A binder for dynein light chain roadblock faces a surface of mixed chemistry. At this site a helix lies beside a sheet rich in aliphatic side chains, and charged and polar groups line the edges. Covering the greasy part sheds ordered water, but any polar group buried along the way needs a new partner, and every side chain has to fit the space available.

The target sequence is: MAEVEETLKRIQSQKGVQGIIVVNSEGIPIKSTVDNSTTMQYAGLMHNLIMKARGTVRDIDPQNDLTFLRIRSKKNEIMVAPDKDYFLIVIQNPTE

The starting nanobody is: QVQLVESGGGLVQAGGSLRLSCAASGYTDNYLIMGWFRQAPGKEREGVAAMILKMGLLLYADSVKGRFTISRDKGKNTVYLQMDSLKPEDTATYYCAALVPTSSDKTTVHWGQGTQVTVSS

Backbone model:
Amino acid sequence: MAEVEETLKRIQSQKGVQGIIVVNSEGIPIKSTVDNSTTMQYAGLMHNLIMKARGTVRDIDPQNDLTFLRIRSKKNEIMVAPDKDYFLIVIQNPTE
Amino acid sequence: QVQLVESGGGLVQAGGSLRLSCAASGYTDNYLIMGWFRQAPGKEREGVAAMILKMGLLLYADSVKGRFTISRDKGKNTVYLQMDSLKPEDTATYYCAALVPTSSDKTTVHWGQGTQVTVSS
Repeated sequence: MAEVEETLKRIQSQKGVQGIIVVNSEGIPIKSTVDNSTTMQYAGLMHNLIMKARGTVRDIDPQNDLTFLRIRSKKNEIMVAPDKDYFLIVIQNPTE
Repeated sequence: QVQLVESGGGLVQAGGSLRLSCAASGYTDNYLIMGWFRQAPGKEREGVAAMILKMGLLLYADSVKGRFTISRDKGKNTVYLQMDSLKPEDTATYYCAALVPTSSDKTTVHWGQGTQVTVSS
């Protein structure tokens, strides 16, 4: 079996992916394909943002729940998928 | 316990098509990523296509983009690889893999047994 980090890096080597970070529900990164400084920065910032986005979705409609957040900027696209135990952060080149 | 079972491999002429299937048994609502890898004899295993399940994000190796399509059947926990315009260079054993969290601080990769794809000229 390939190690988890090696597998993530082989996935990251595919077109356009800059980084993949797996974060637990407390905002602590558990696996990453990027350096520690970048990992900690993204994990902390995205954890705060996803929690705010989840709250916003529920405030608008209490029967709804956020499934996916995508942030497109000039230099990249950051995608975050929340989970009960984890959330996944993918950093990629702009999809267009 | 998760089991991944590939099917759909075989012998095909260059320019032809094949569709691989990877059926996941067991509980799959916490899979993070499912994907296809391939390994030709004497070469390193390489990523071919992957899907980040919660995002619906599709990733492809440069060598297969435009020719291969990964997709899924939500109701059957099955991921497919449609391979069109096949070339002899695509000859390899194709493996399905899934990245799965196992605890709050651990993840693991589950691999299928592999299915052979042979593309003849």

Structures and binding changes alike come from computation, not from the lab. Residues are numbered sequentially along each chain, rather than by an antibody scheme. Every swap is in the nanobody, and each mutant is built on and compared with the template, meaning the best design so far.

The first mutant combines L59Y in CDR2 with T102S in CDR3, and predicted affinity falls. Tyr59 keeps the leucine's contacts with target Gln14 and Val17 and adds a hydrogen bond to Gln92. Ser102 gives up the threonine's faint touch on target Tyr86, while framework Phe37 loses target Ile11. The new hydrogen bond may not repay the lost packing, though the two swaps cannot be judged separately. The starting design remains the template.

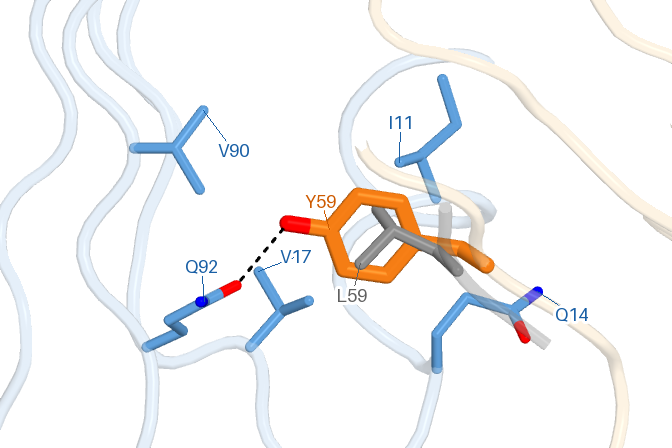
The L59Y swap near target Gln14, Val17 and Gln92, with the old side chain in gray, the new one in orange and target residues in blue. Dashes in these pictures mark polar contacts in a single prediction; the description keeps to bonds found in a majority of the models.

With T107V in CDR3, predicted affinity rises. Thr107 lay against target Ile30, whereas Val107 meets Val4 on the helix. Valine has nearly the shape of threonine, with a methyl in place of the hydroxyl, so it probably suits these nonpolar neighbors better. Elsewhere, binder Asp62 gains a salt bridge to target Lys15, and binder Phe37 and Val109 reach target Arg10 and Glu3, respectively. This mutant becomes the template.

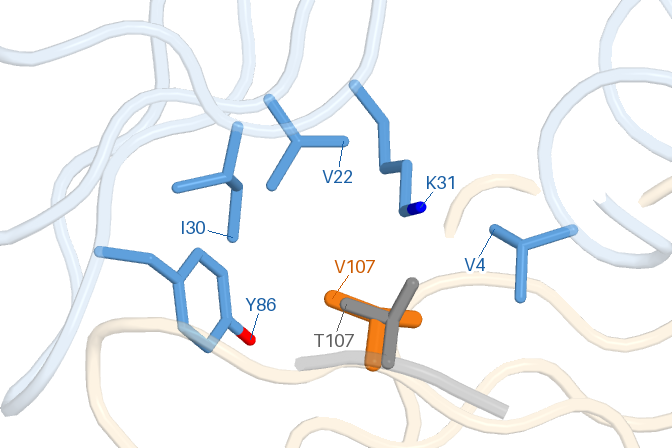
The T107V swap, shown with target Val4, Ile30 and Lys31.

Pairing P101I with D105S, both in CDR3, is predicted to improve binding. Ile101 rests on target Tyr86, as the proline did. Ser105 settles against target Ile30, where the aspartate only grazed Ile30 and Asn24. Removing a charge beside a hydrophobic residue could help, as could replacing a rigid proline with a branched side chain, but neither is tested alone. Both swaps are carried forward.

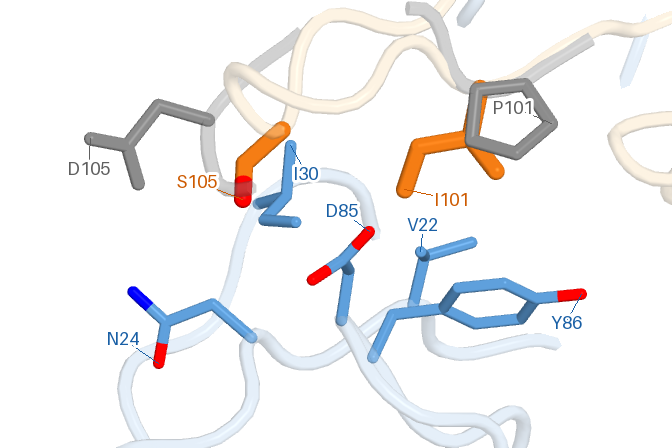
The P101I and D105S swaps among target Val22, Asn24, Ile30 and Tyr86.

The CDR3 swap V109M comes out behind in the prediction. Val109 touches Glu3, Val4 and Thr7 on the target helix, while Met109 keeps only Glu3 and Thr7. Binder Leu99 picks up Val4, but binder Ile52 and Asp62 lose their packing on target Val90 and Lys15. A long, flexible chain seems to fit this helix face less well than a compact one, and valine stays.

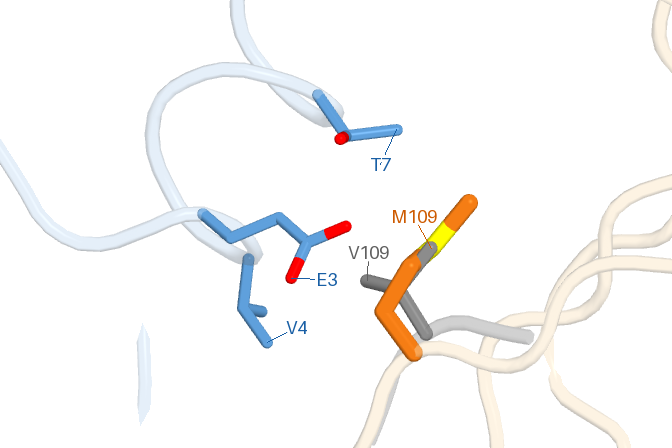
The V109M swap beside target Glu3, Val4 and Thr7.

When S105L and V107G are made together in CDR3, predicted binding is reduced. Leu105 reaches further than serine, adding target Asp85 and Tyr86 to Ile30. Gly107, however, hardly reaches Val4, whereas valine lay against both Val4 and Lys31 of the target. Losing that side chain, and loosening the loop with glycine, plausibly outweighs the extra contacts, although leucine could share the blame. Neither swap is kept.

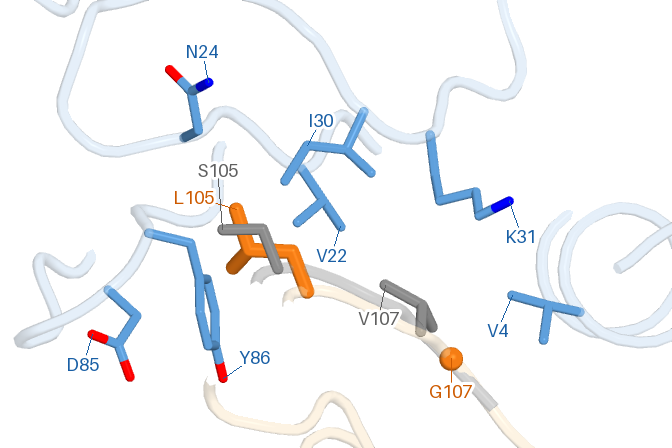
The S105L and V107G swaps, with target Val4, Ile30, Lys31, Asp85 and Tyr86.

For L59G in CDR2 together with L99I in CDR3, predicted affinity is higher. Gly59 abandons the leucine's contacts with target Gln14 and Val17 and only brushes Arg10 and Ile11. At position 99, packing moves along the target helix from Thr7 and Leu8 to Val4 and Thr7.

The whole nanobody shifts as well. Its Ile33, Phe37 and Ile52 gain target Thr7, Glu3 and Ile11, respectively, while several contacts disappear, including the backbone hydrogen bond from binder Arg45 to target Arg10. The benefit may lie in this new seating, which cannot be assigned to either swap. The double mutant is the new template.

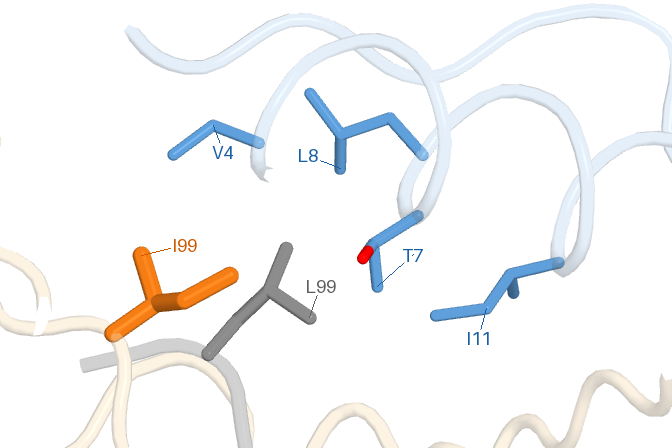
The L99I swap against target Val4, Thr7, Leu8 and Ile11.

I33Y in CDR1 makes predicted affinity fall sharply. Ile33 nestles against Thr7, Leu8 and Ile11 of the target helix, but with tyrosine the prediction finds no reliable placement for the nanobody. There are thus no new contacts to inspect. A likely reading is that a large ring with a hydroxyl cannot fit where the branched aliphatic chain sits. Isoleucine is retained.

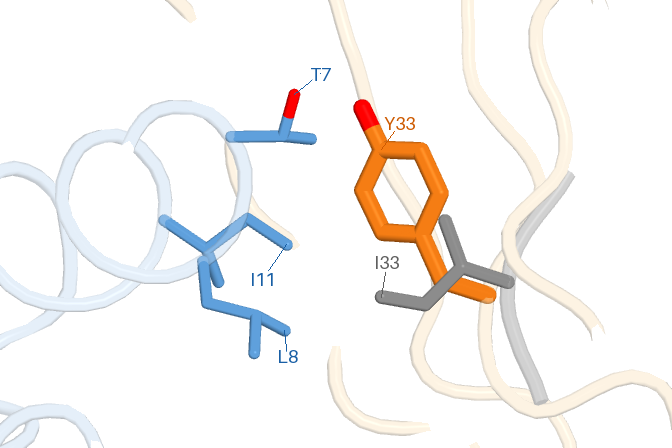
The I33Y swap, shown with target Thr7, Leu8 and Ile11.

M51F in CDR2 is predicted to impair binding. Neither methionine nor phenylalanine makes lasting contact with the target, so the contacts do not explain this result. The ring might disturb how the nanobody supports its own loop. The template keeps Met51.

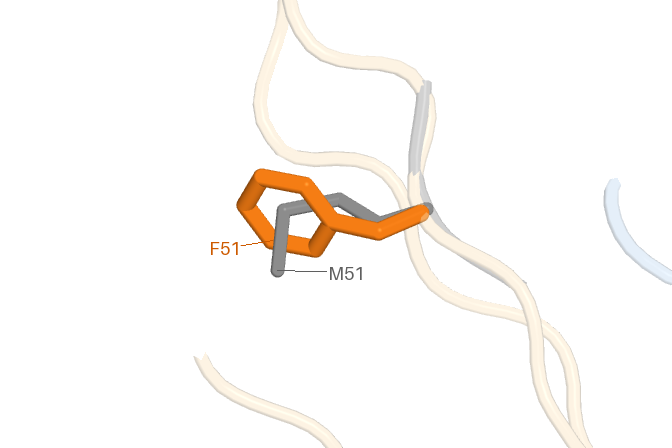
The M51F swap, with no target residue close enough to be drawn.

A mutant carrying N30S in CDR1 and I101S in CDR3 comes out far behind in the prediction. In the template, Asn30 only skims target Asp83, Lys84 and Tyr86, while Ile101 lies on target Val22 and Tyr86. With two serines, no dependable binding arrangement emerges. The lost hydrophobic packing at 101 is the more obvious suspect, but the pair does not prove it. Both swaps are dropped.

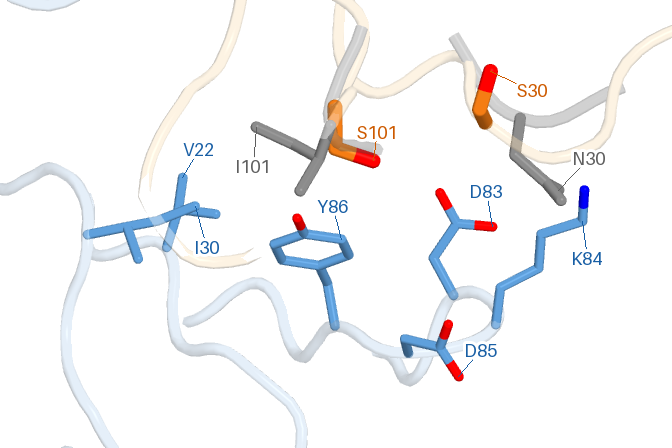
The N30S and I101S swaps near target Val22, Asp83, Lys84 and Tyr86.

With N30H alone, predicted binding is essentially unchanged. His30 forms a hydrogen bond to target Asp83 and leans on Lys84, where asparagine made only glancing contact. Polar groups on an exposed loop already bond to water, so trading water for a protein partner may yield little. Asn30 stays in the template.

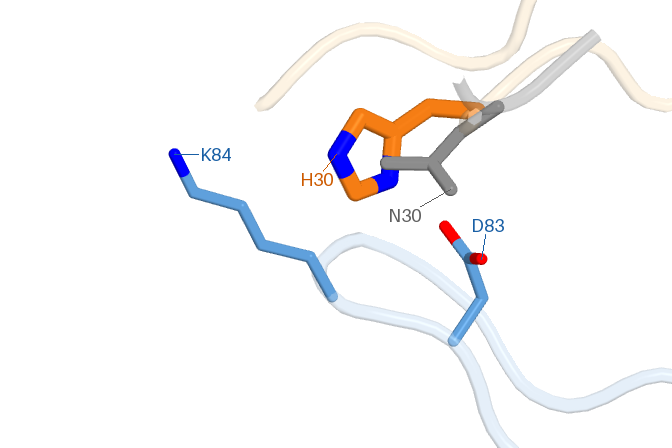
The N30H swap beside target Asp83 and Lys84.

Next door in CDR1, Y31L comes out ahead in the prediction. Tyr31 scarcely touched target Tyr86, whereas Leu31 hydrogen bonds to it through the backbone. Binder Asp29 now rests on target Lys84, and binder Asn30 gains hydrogen bonds to Asp83 and the backbone of Lys84. The leucine side chain itself shows no packing on the target, so the gain probably comes from letting CDR1 settle against this edge of the site. Leu31 joins the template.

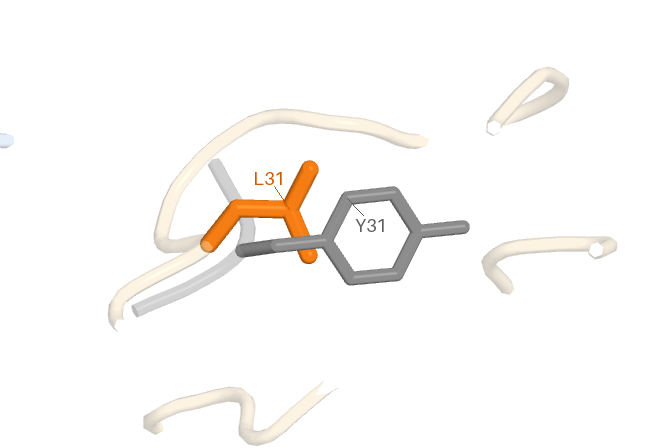
The Y31L swap, drawn without target residues because none is close enough.

Predicted affinity is much lower with I101R in CDR3. The isoleucine covered target Val22 and Tyr86, and the arginine mutant yields no trustworthy model of the complex. This single swap shows that position 101 is sensitive in its own right. A long, charged side chain is presumably a poor match for that nonpolar patch, and Ile101 remains.

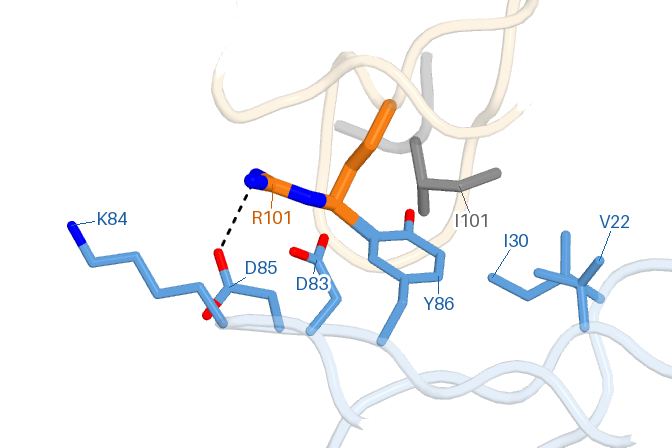
The I101R swap, with target Val22, Ile30 and Tyr86.

Y27T in CDR1 leaves predicted affinity about where it was. Tyr27 hydrogen bonds to target Lys84, and the shorter threonine has no stable contact at all. That bond therefore appears to be worth little, as is common for one made to a flexible surface lysine. The template is unchanged.

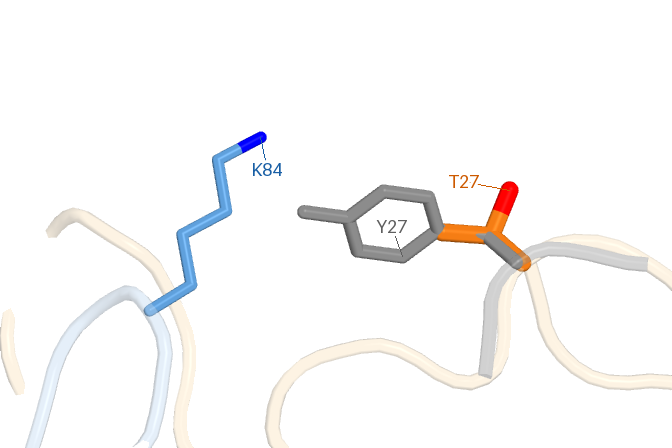
The Y27T swap near target Lys84.

Combining I101H and V107Q in CDR3 is predicted to impair binding severely. His101 leaves target Val22, touches Ile30, Asp85 and Tyr86, and hydrogen bonds to the Asp85 backbone. Gln107 keeps target Lys31 but loses Val4. In CDR1, binder Asn30 also loses hydrogen bonds to the target's Asp83 to Asp85 loop. Each polar replacement gives up a valine contact, which may be the cost, though their shares are unknown. Neither is adopted.

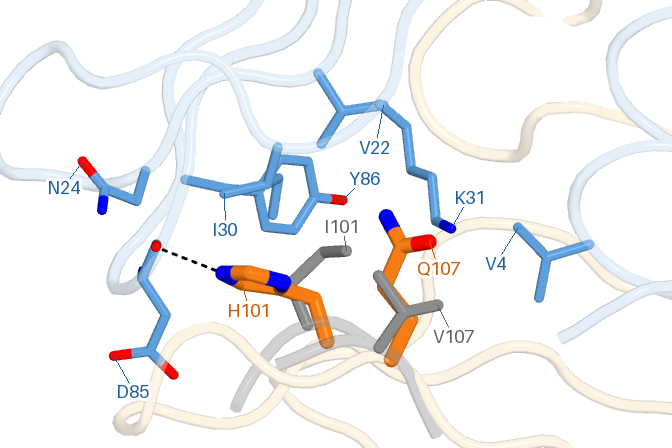
The I101H and V107Q swaps among target Val4, Val22, Lys31, Asp85 and Tyr86.

With V107E on its own, predicted affinity falls. Glu107 retains the contacts with target Val4 and Lys31 and even forms a salt bridge with the lysine. Yet in CDR1, Asp29 loses its packing on target Lys84, and Asn30 loses hydrogen bonds to Asp83 and Lys84. The bridge may not cover the cost of pulling a carboxylate out of water next to Val4, or of unsettling CDR1. Valine is kept.

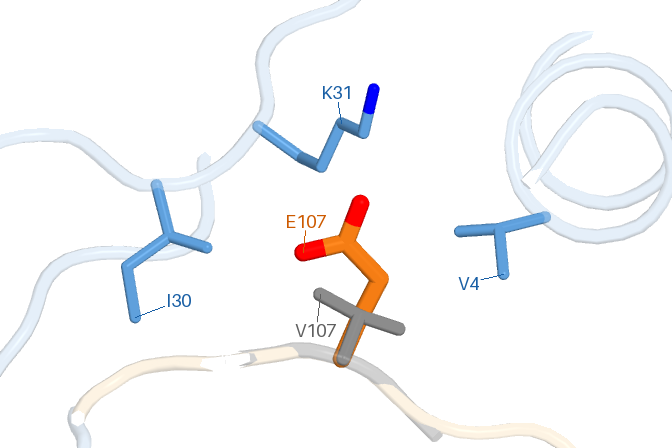
The V107E swap beside target Val4, Ile30 and Lys31.

For N30R in CDR1 with G59P in CDR2, predicted binding is greatly reduced. Arg30 forms salt bridges with target Asp83 and Asp85, replacing the asparagine's hydrogen bonds along that loop. Pro59 lies on target Lys15, Gly16 and Val17, which glycine did not reach. The nanobody shifts, and although it regains contacts with target Ile11 and Val90, its Leu31 loses the bond to Tyr86 and its Ile33 leaves Thr7. Either a long arginine or a rigid proline could drive this rearrangement. Both are discarded.

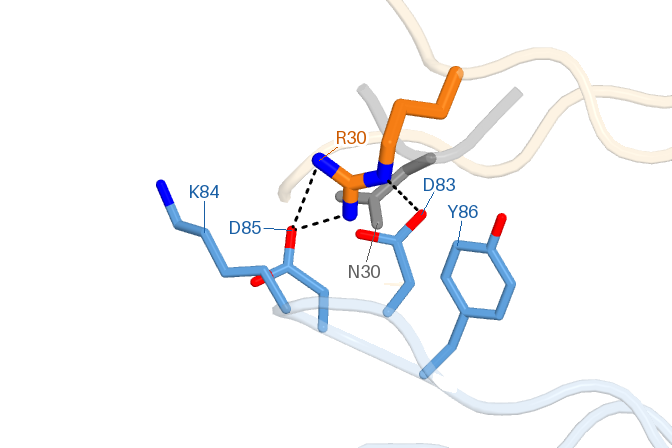
The N30R swap at target Asp83, Lys84, Asp85 and Tyr86.

The best design overall carries Y31L, L59G, L99I, P101I, D105S and T107V. It comes out far ahead of the start in predicted binding, and its interface is modelled with confidence.

Its sequence is: QVQLVESGGGLVQAGGSLRLSCAASGYTDNLLIMGWFRQAPGKEREGVAAMILKMGLLGYADSVKGRFTISRDKGKNTVYLQMDSLKPEDTATYYCAAIVITSSSKVTVHWGQGTQVTVSS

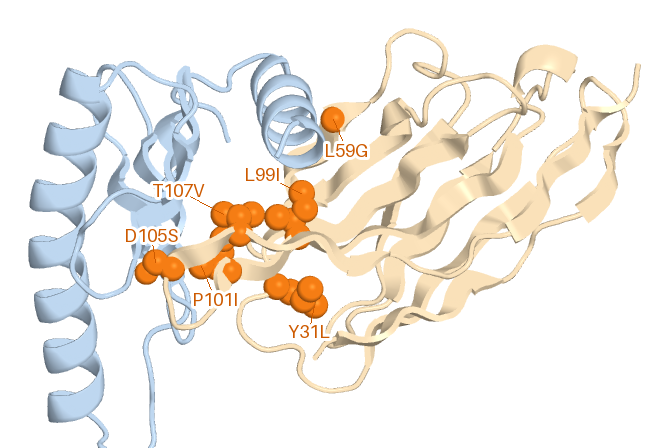
The whole final complex, with the target in pale blue, the nanobody in pale orange and side chains that differ from the start as orange spheres.

For this target, the predictions favor compact aliphatic side chains on the helix and the neighboring sheet. Binder Ile33 covers target Thr7 and Ile11, Ile99 covers Val4 and Thr7, Ile101 covers Val22 and Tyr86, and Val107 meets Val4 and Lys31. Binder Leu32, Ile52, Met55 and Leu57 extend this hydrophobic surface, with Met55 spanning target Phe68, Met79, Val80, Leu88 and Val90, although none of these binder positions is varied.

At the polar edge, the predictions favor a CDR1 that can lie close, with Leu31 bonding to target Tyr86 through its backbone and Asn30 bonding along Asp83 to Asp85. Binder Lys54 adds an untested salt bridge to Asp83. Small residues at binder positions 59 and 105 belong to the favored design, though each arrives with a second swap.

The predictions argue against tyrosine at binder position 33, phenylalanine at 51, methionine at 109, and charged or polar side chains at 101 and 107. They also give little reason to chase an extra hydrogen bond or salt bridge, especially when it costs hydrophobic packing or the fit of CDR1.